The site on this target, a nucleotidyltransferase family protein from Desulfonatronum, mixes two kinds of chemistry. Leucine, isoleucine and valine side chains offer an oily surface, while nearby aspartates carry negative charges that are costly to take out of water. A binder has to cope with both at close range.

Target sequence: MIEATTIDPATMQRYRETAKRRFDALARQRDERRTKAWEVAHAAGELLRRRFHARMVWVFGSLLQDGLFHDHSDVDVAALGLRQEDILKAVAAVTSLDSDISVDLVIFEDAPKSLRQIIQAEGRPV

The binder is a nanobody of 114 residues, and both chains are numbered sequentially, without an antibody numbering scheme.

Starting nanobody: QVQLVESGGGLVQAGGSLRLSCAASGSILSNRPVGWYRQAPGKQRELVAAILPFDVTYYADSVKGRFTLSRDNAKNTVYLQMNSLKPEDTAVYYCNVLGGTDYWGQGTQVTVSS

Backbone model:
């Protein structure tokens, strides 16, 4: 049986180096997207508080958890204290902040009780 | 990717009703937020109604009480029921996933005559 001589050690080492470079590049890309997602989240918080007078804005969900925010993740934002007449305008404004990073706005008062509890316990004010 | 196609527009007398449909060429997930926009000639596109996760709905003041959003997950379709239509509702109506693609369909024309 020709096992060790099928692929020489130098060729195998190049495969390992290529795989590491691809892994490292993907990790950097994910980290860059996560950084941009936080920038969008902060912009959403500022917009909701200053333009729409929200009393509290939180980020919650996968952006707060290491390794759970990926290329298809939305930025989850909850807002407390939006006036009813402003809700649709606020939704339109935050969903227009970035063409790549999607913001999913939750109106805190209208959220299910279990989600409100999670946001209050684990959410990050912005 | 989600692609949404609008239908159900037409010509109607003031006070009449129309039901618009927003169907996906892909799939609409049950919790994906969907918005209806309209654009009248010479005006900017405006969001007039949205259905958010858990089927919570919100409306612009100009249409509140007259327009109703609903979702039929079995048909992968979102509907906009428009009642008590007024000439100022005349516009091309578009649907889109909120925070989704930059792609806008052809829309569906709604014309309300007096």
């Amino acid at each position: 049986m020709i096992e060790a001589t099928t692929i020489d050690p130098a060729t195998m080492q190049r495969y390992r180096e290529t795989a590491k470079r691809r892994f490292d590049a993907l990790a950097r890309q994910r980290d860059e997207r996560r950084t941009k997602a936080w920038e969008v989240a902060h912009a959403a918080g500022e917009l909701l508080r200053r333009r729409f007078h929200a009393r509290m804005v939180w980020v919650f969900g996968s952006l707060l958890q290491d390794g759970l925010f990926h290329d298809h993740s939305d930025v989850d934002v909850a807002a407390l204290g939006l006036r009813q007449e402003d809700i649709l305008k606020a939704v339109a404004a935050v969903t227009s902040l970035d063409s790549d990073i999607s913001v999913d706005l939750v109106i805190f008062e209208d959220a299910p009780k279990s989600l409100r509890q999670i946001i209050q316990a684990e959410g990050r004010p912005v | 990717q989600v692609q949404l196609v609008e239908s159900g527009g037409g010509l109607v007398q003031a006070g009449g009703s129309l039901r618009l449909s927003c169907a996906a060429s892909g799939s609409i997930l049950s919790n994906r937020p969907v918005g209806w926009y309209r654009q009248a000639p010479g005006k900017q596109r405006e969001l007039v109604a949205a259905i958010l996760p858990f089927d919570v709905t919100y409306y612009a003041d100009s249409v509140k009480g007259r327009f109703t959003l609903s979702r039929d997950n079995a048909k992968n379709t979102v509907y906009l029921q428009m009642n008590s239509l007024k000439p100022e509702d005349t516009a091309v109506y578009y649907c889109n996933v909120l925070g989704g693609t930059d792609y806008w369909g052809q829309g569906t024309q709604v014309t309300v005559s007096s």

Every structure and binding outcome here is a prediction from a modeled interface, and none is measured.

At the start, the binder's CDR2 loop makes most of the contacts. Its L52 rests on target V91, F54 on target P112 and V56 on target D110, while its Y58 lies against target I87 and I107 and hydrogen bonds to D110. Binder framework residue L47 covers target L88 and A92, and in CDR3 the backbone of G99 hydrogen bonds to target S102. Each step is built on, and compared with, the best design so far, called the parent sequence.

## Step 1: L52S+F54S

Predicted affinity for the target after L52S+F54S is sharply reduced. Binder L52 and F54 cover target V91 and P112 in the parent sequence, but with two serines the model cannot place the nanobody reliably. Serine is small and polar, so lost hydrophobic contact is a likely cause, though this step cannot say which substitution matters more.

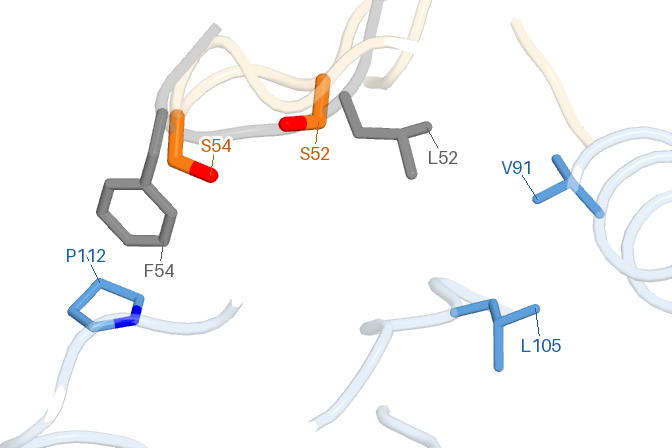
L52S+F54S laid onto the earlier design's pose near target V91, L105 and P112, with old side chains in gray, new ones in orange and target residues in blue. These views use one predicted model apiece and draw its polar contacts as dashes; a bond that most other predictions lack is treated as absent in the text.

## Step 2: G99D+D102N

The predicted binding outlook for G99D+D102N, both in CDR3, is positive. Binder D99 keeps the backbone hydrogen bond that glycine makes to target S102. Binder D102 only grazes target S99, and the asparagine replacing it has no lasting contact. Elsewhere, binder L47 now reaches target V91. These small shifts do not clearly explain the gain, and neither substitution can be credited alone. Both enter the parent sequence.

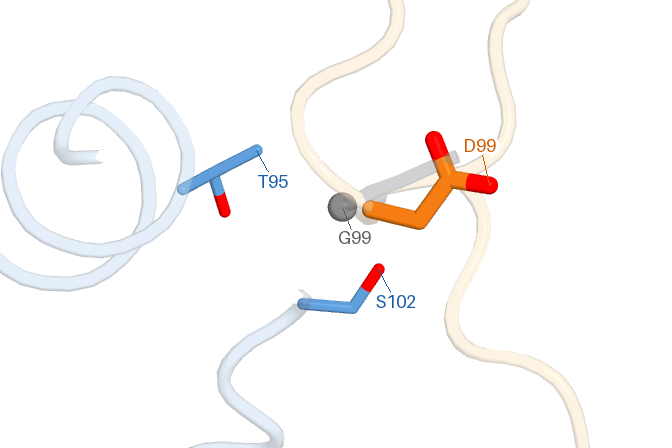
G99D shown with target T95 and S102.

## Step 3: Y59N

Carrying Y59N, the binder is predicted to bind far worse than the parent sequence. Binder Y59, in CDR2, only brushes target L88, yet the asparagine variant has no dependable docking position. So light a contact does not explain the loss. The tyrosine may instead support the nanobody's own structure around neighboring Y58, and it stays.

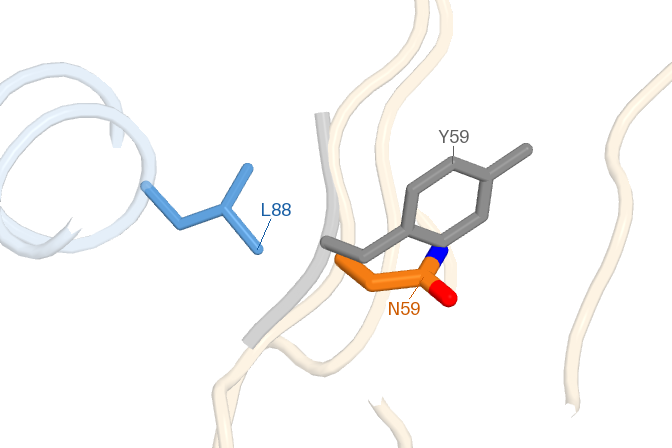
Y59N shown with target L88.

## Step 4: G100R

G100R is predicted to impair binding. Binder G100, in CDR3, sits lightly against target T95, D98 and S99, and arginine finds no steady partner there. Binder D99 trades its backbone hydrogen bond to target S102 for simple packing and comes near the like charge of target D74. Binder L47 also slips off target V91 and A92. The loop may need glycine's small size or backbone freedom, and the substitution is dropped.

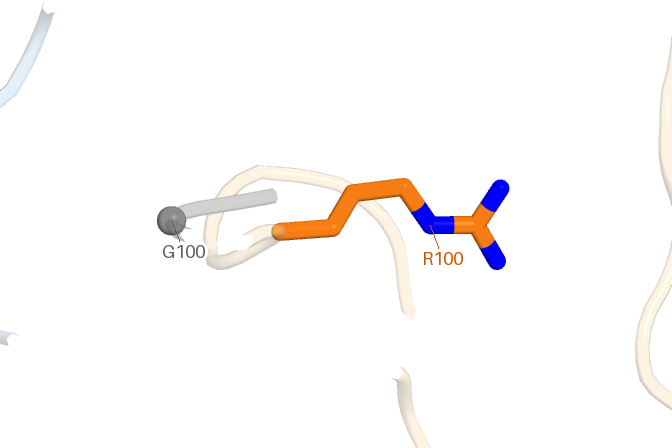
G100R, with the old binder laid onto the new pose and no target residue close enough to draw.

## Step 5: F54R

Introducing F54R into the binder greatly decreases its predicted affinity. In the parent sequence, the binder's phenylalanine ring lies against target P112 and L115, and with arginine no trustworthy complex emerges. Both target side chains are nonpolar and offer nothing to balance a charge. Together with the first step, this suggests that position 54 needs a hydrophobic group and that size alone is not enough. F54 remains.

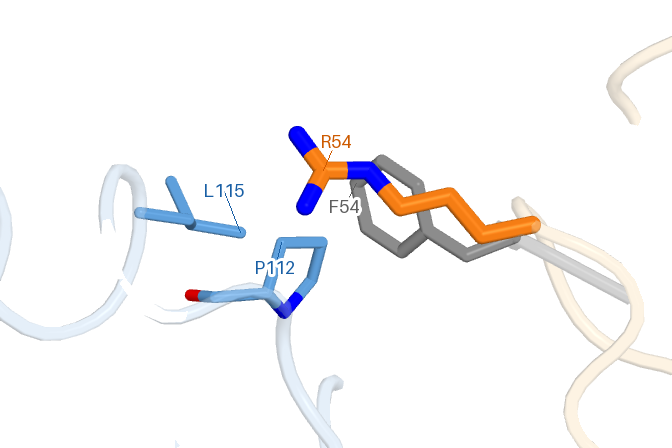
F54R laid onto the earlier design's pose, with target P112 and L115.

## Step 6: G100S

With G100S, the modeled affinity of the binder falls. The glancing contacts of binder G100 with target T95, D98 and S99 give way to no stable contact at all. Since both a small side chain and a large one do worse here, the loop may depend on a backbone shape that glycine adopts most easily. The parent sequence keeps its glycine.

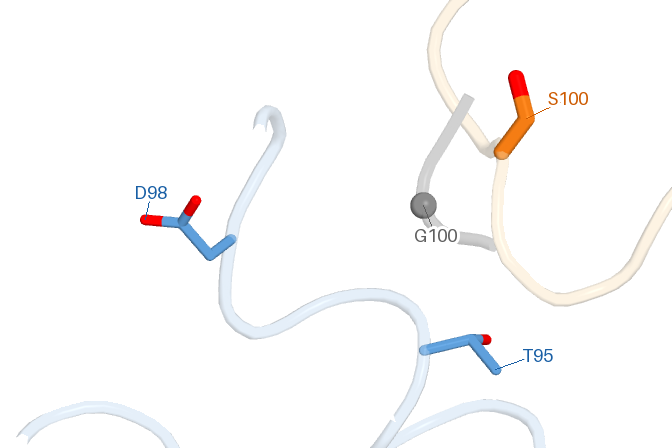
G100S shown with target T95 and D98.

## Step 7: P33I

Computed affinity after P33I is reduced. Binder P33, in CDR1, just reaches target D104, whereas isoleucine presses against both D104 and L105. Meanwhile binder L47 loses its contact with target V91. The added bulk may nudge the nanobody out of place, or crowd an aspartate with a group that cannot hydrogen bond. More local contact need not mean a better interface, and proline is retained.

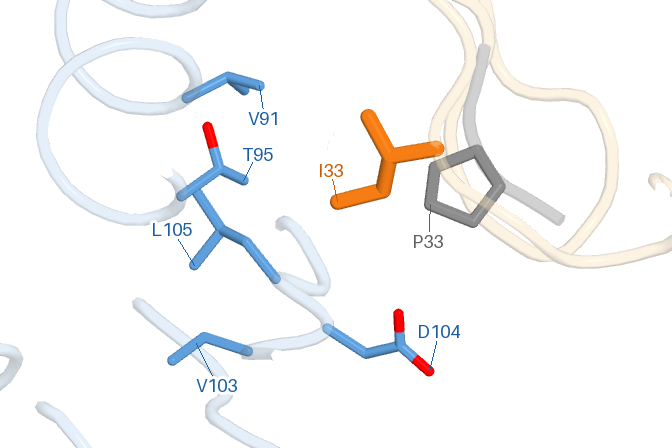
P33I shown with target V91, T95, V103, D104 and L105.

## Step 8: P53R

For P53R, the modeled binding outlook is positive. Binder P53, in CDR2, has no consistent contact with the target, but arginine reaches out to form salt bridges with target D76 and D104. A long, polar side chain plausibly suits this acidic, water-loving patch, although the step does not separate the effect of charge from that of removing a rigid proline. R53 joins the parent sequence.

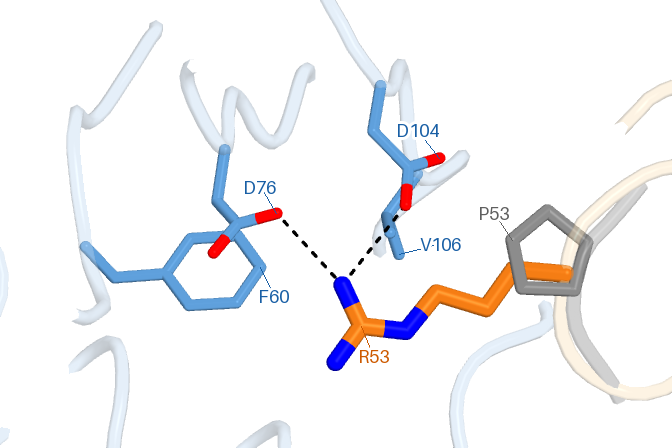
P53R shown with target F60, D76, D104 and V106.

## Step 9: Y58W

The binder carrying Y58W is expected to bind much worse than the parent sequence. Binder Y58 does two jobs, laying its ring against target I87 and I107 and hydrogen bonding to target D110. With tryptophan, the model settles on no convincing arrangement. The larger ring system lacks tyrosine's hydroxyl and probably cannot satisfy both needs in the same space, so Y58 stays.

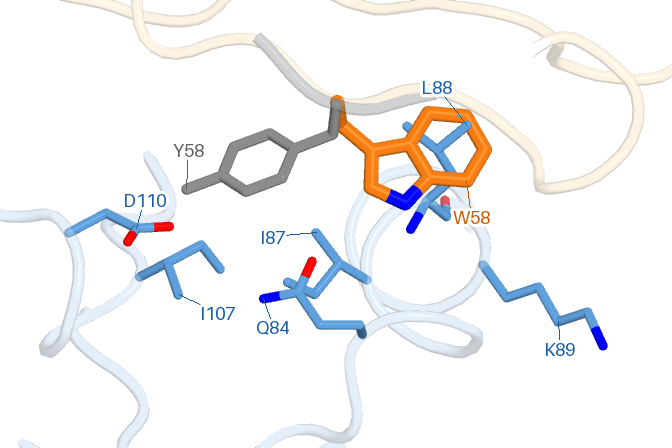
Y58W laid onto the earlier design's pose, with target Q84, I87, L88, K89, I107 and D110.

## Step 10: V56S

V56S is predicted to improve binding. Binder V56, in CDR2, simply leans on target D110, and serine keeps that contact while adding a hydrogen bond. Binder F54 also gains target A111, although binder Y58 leaves target I107 and binder D99 moves against the like-charged target D104. The gain could come from the new bond or from clearing a branched, nonpolar group away from the aspartate. S56 is carried forward.

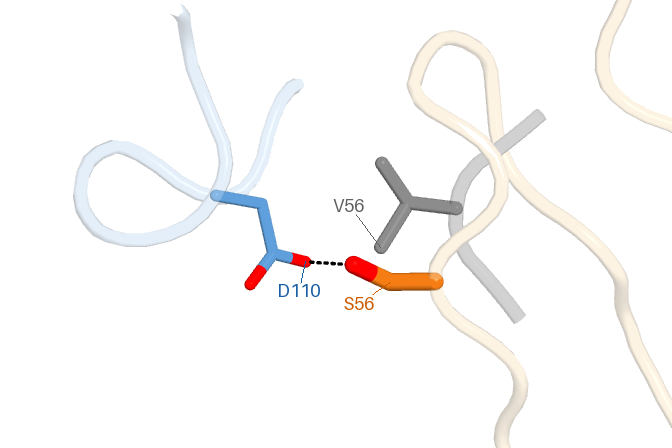
V56S shown with target D110.

## Step 11: A50S+Y58W

Introducing A50S+Y58W causes a large drop in predicted affinity. The nanobody docks in a shifted position. In CDR2, binder S50 rests on target L88, which alanine only skims. Binder W58 sits on target Q84 and E85, giving up tyrosine's contacts with I87 and L88 and its hydrogen bond to D110.

Binder L52 slides from target V91 to I87 and D110, binder F54 makes a backbone hydrogen bond to D110, and binder L47 loses target A92. Y58W is damaging by itself, so it is the likelier cause, while the effect of A50S alone is unknown. Neither is kept.

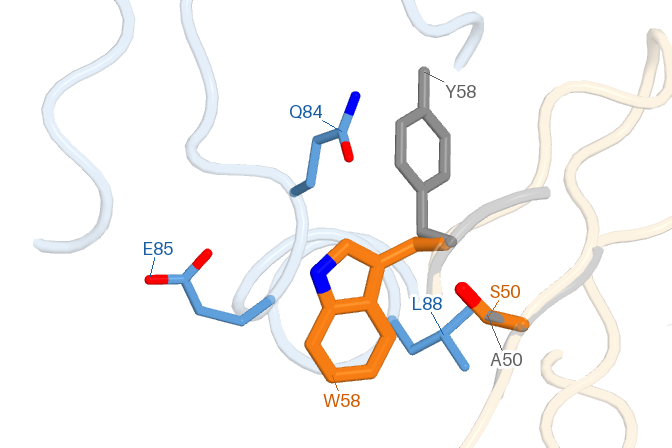
A50S+Y58W, with the old binder laid onto the new pose and target Q84, E85 and L88 drawn.

## Step 12: L52Q

With L52Q, predicted affinity falls. Binder L52 nestles against target V91 and I107, whereas glutamine makes only faint contact with V91, D104 and L105. Binder Y58 regains target I107, but the hydrogen bonds from binder S56 to target D110 and from binder D99 to target S102 disappear. Glutamine is close to leucine in size, so its polar amide is probably what suits this oily spot poorly. Leucine stays.

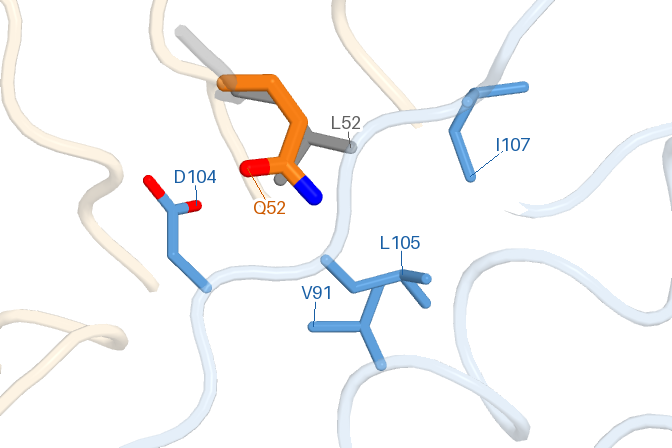
L52Q shown with target V91, D104, L105 and I107.

## Step 13: R53E

Modeled affinity after R53E is essentially unchanged. Binder R53 forms a salt bridge with target D104 in the parent sequence, and glutamate puts a negative charge beside that same aspartate. Binder L52 also loses target V91, and binder D99 loses its backbone bond to target S102.

These contacts would suggest a loss and do not explain the tie. The salt bridge appears dispensable, so the gain from P53R may owe more to replacing proline with a flexible, polar residue. With no advantage to glutamate, R53 remains.

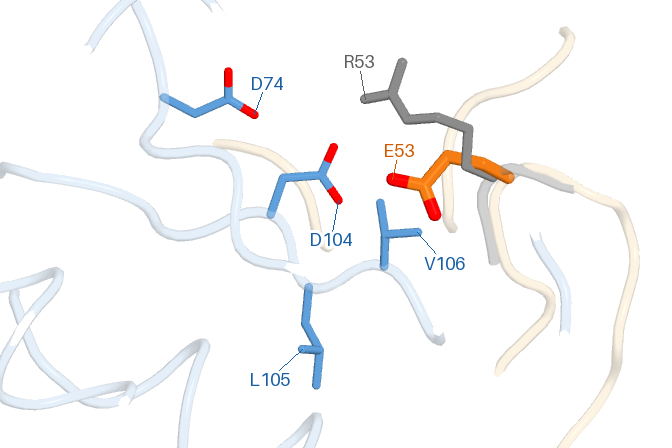
R53E shown with target D74, D104, L105 and V106.

## Step 14: R53I

The computed binding outlook for R53I is negative. Isoleucine gives up the salt bridge and makes only passing contact with target D104, while binder T101 in CDR3 loses its contact with target D100. Arginine and glutamate both fare better than proline or isoleucine, which suggests that position 53 favors a long, well-hydrated side chain of either charge. The parent sequence is unchanged.

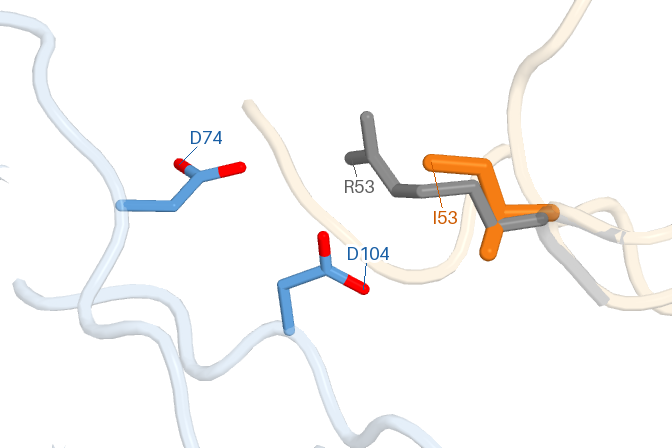
R53I shown with target D74 and D104.

## Step 15: S56A

Carrying S56A, the binder is predicted to bind about as well as the parent sequence. Binder A56 still sits against target D110 but cannot make serine's hydrogen bond. That bond therefore seems to add little, and the benefit of V56S more likely comes from having a smaller side chain beside the aspartate. Serine is retained.

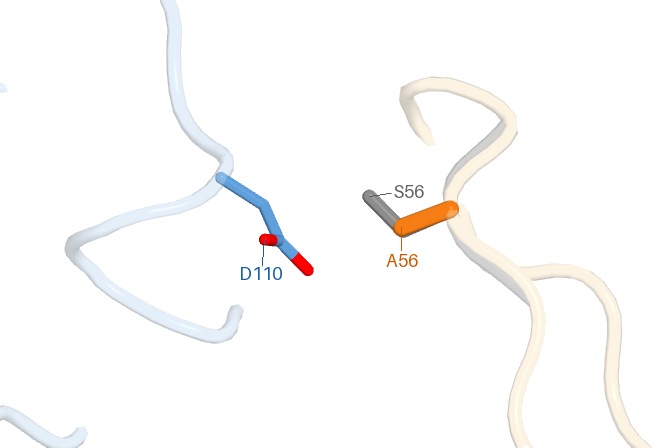
S56A shown with target D110.

## Step 16: L52K+G100T

L52K+G100T is expected to impair binding severely. In the parent sequence, binder L52 covers target V91 and I107, and binder G100 lies lightly against target S102. The variant yields no reliable bound structure. Lysine would bring a charge to a nonpolar patch, and threonine would restrict the CDR3 backbone. Both ideas fit the earlier steps, but the two effects cannot be separated, and neither substitution is kept.

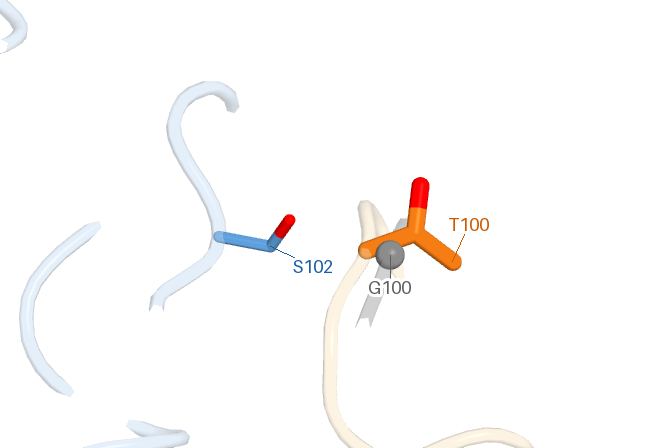
G100T laid onto the earlier design's pose, with target S102.

## What the target wants

The best design is the one reached in step 10, carrying P53R+V56S+G99D+D102N. It is predicted to bind far better than the starting nanobody, and its interface is modeled with confidence.

Final nanobody: QVQLVESGGGLVQAGGSLRLSCAASGSILSNRPVGWYRQAPGKQRELVAAILRFDSTYYADSVKGRFTLSRDNAKNTVYLQMNSLKPEDTAVYYCNVLDGTNYWGQGTQVTVSS

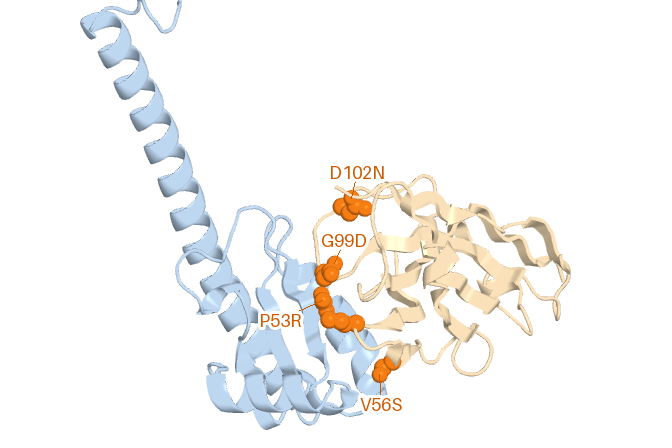
The whole final complex, with the target in pale blue, the binder in pale orange and side chains that differ from the start as orange spheres.

The predictions favor a hydrophobic center, with binder L52 on target V91 and I107, and binder F54 on target A111, P112 and L115. Binder Y58 combines packing on target I87 and L88 with a hydrogen bond to D110. Binder L47 and L98, neither of them varied here, add further cover around target V91.

Beside the aspartates, the predictions favor a long, polar side chain at binder position 53, near target D104, and a small one such as serine or alanine at position 56, against target D110. In CDR3 they favor G100 and the pairing of D99 with N102, even though binder D99 lies near the like charges of target D74 and D104.

The changes to avoid, by these models, are polar or charged side chains at binder positions 52 and 54, tryptophan at 58, isoleucine at 33 or 53, asparagine at 59, and replacing the glycine at 100.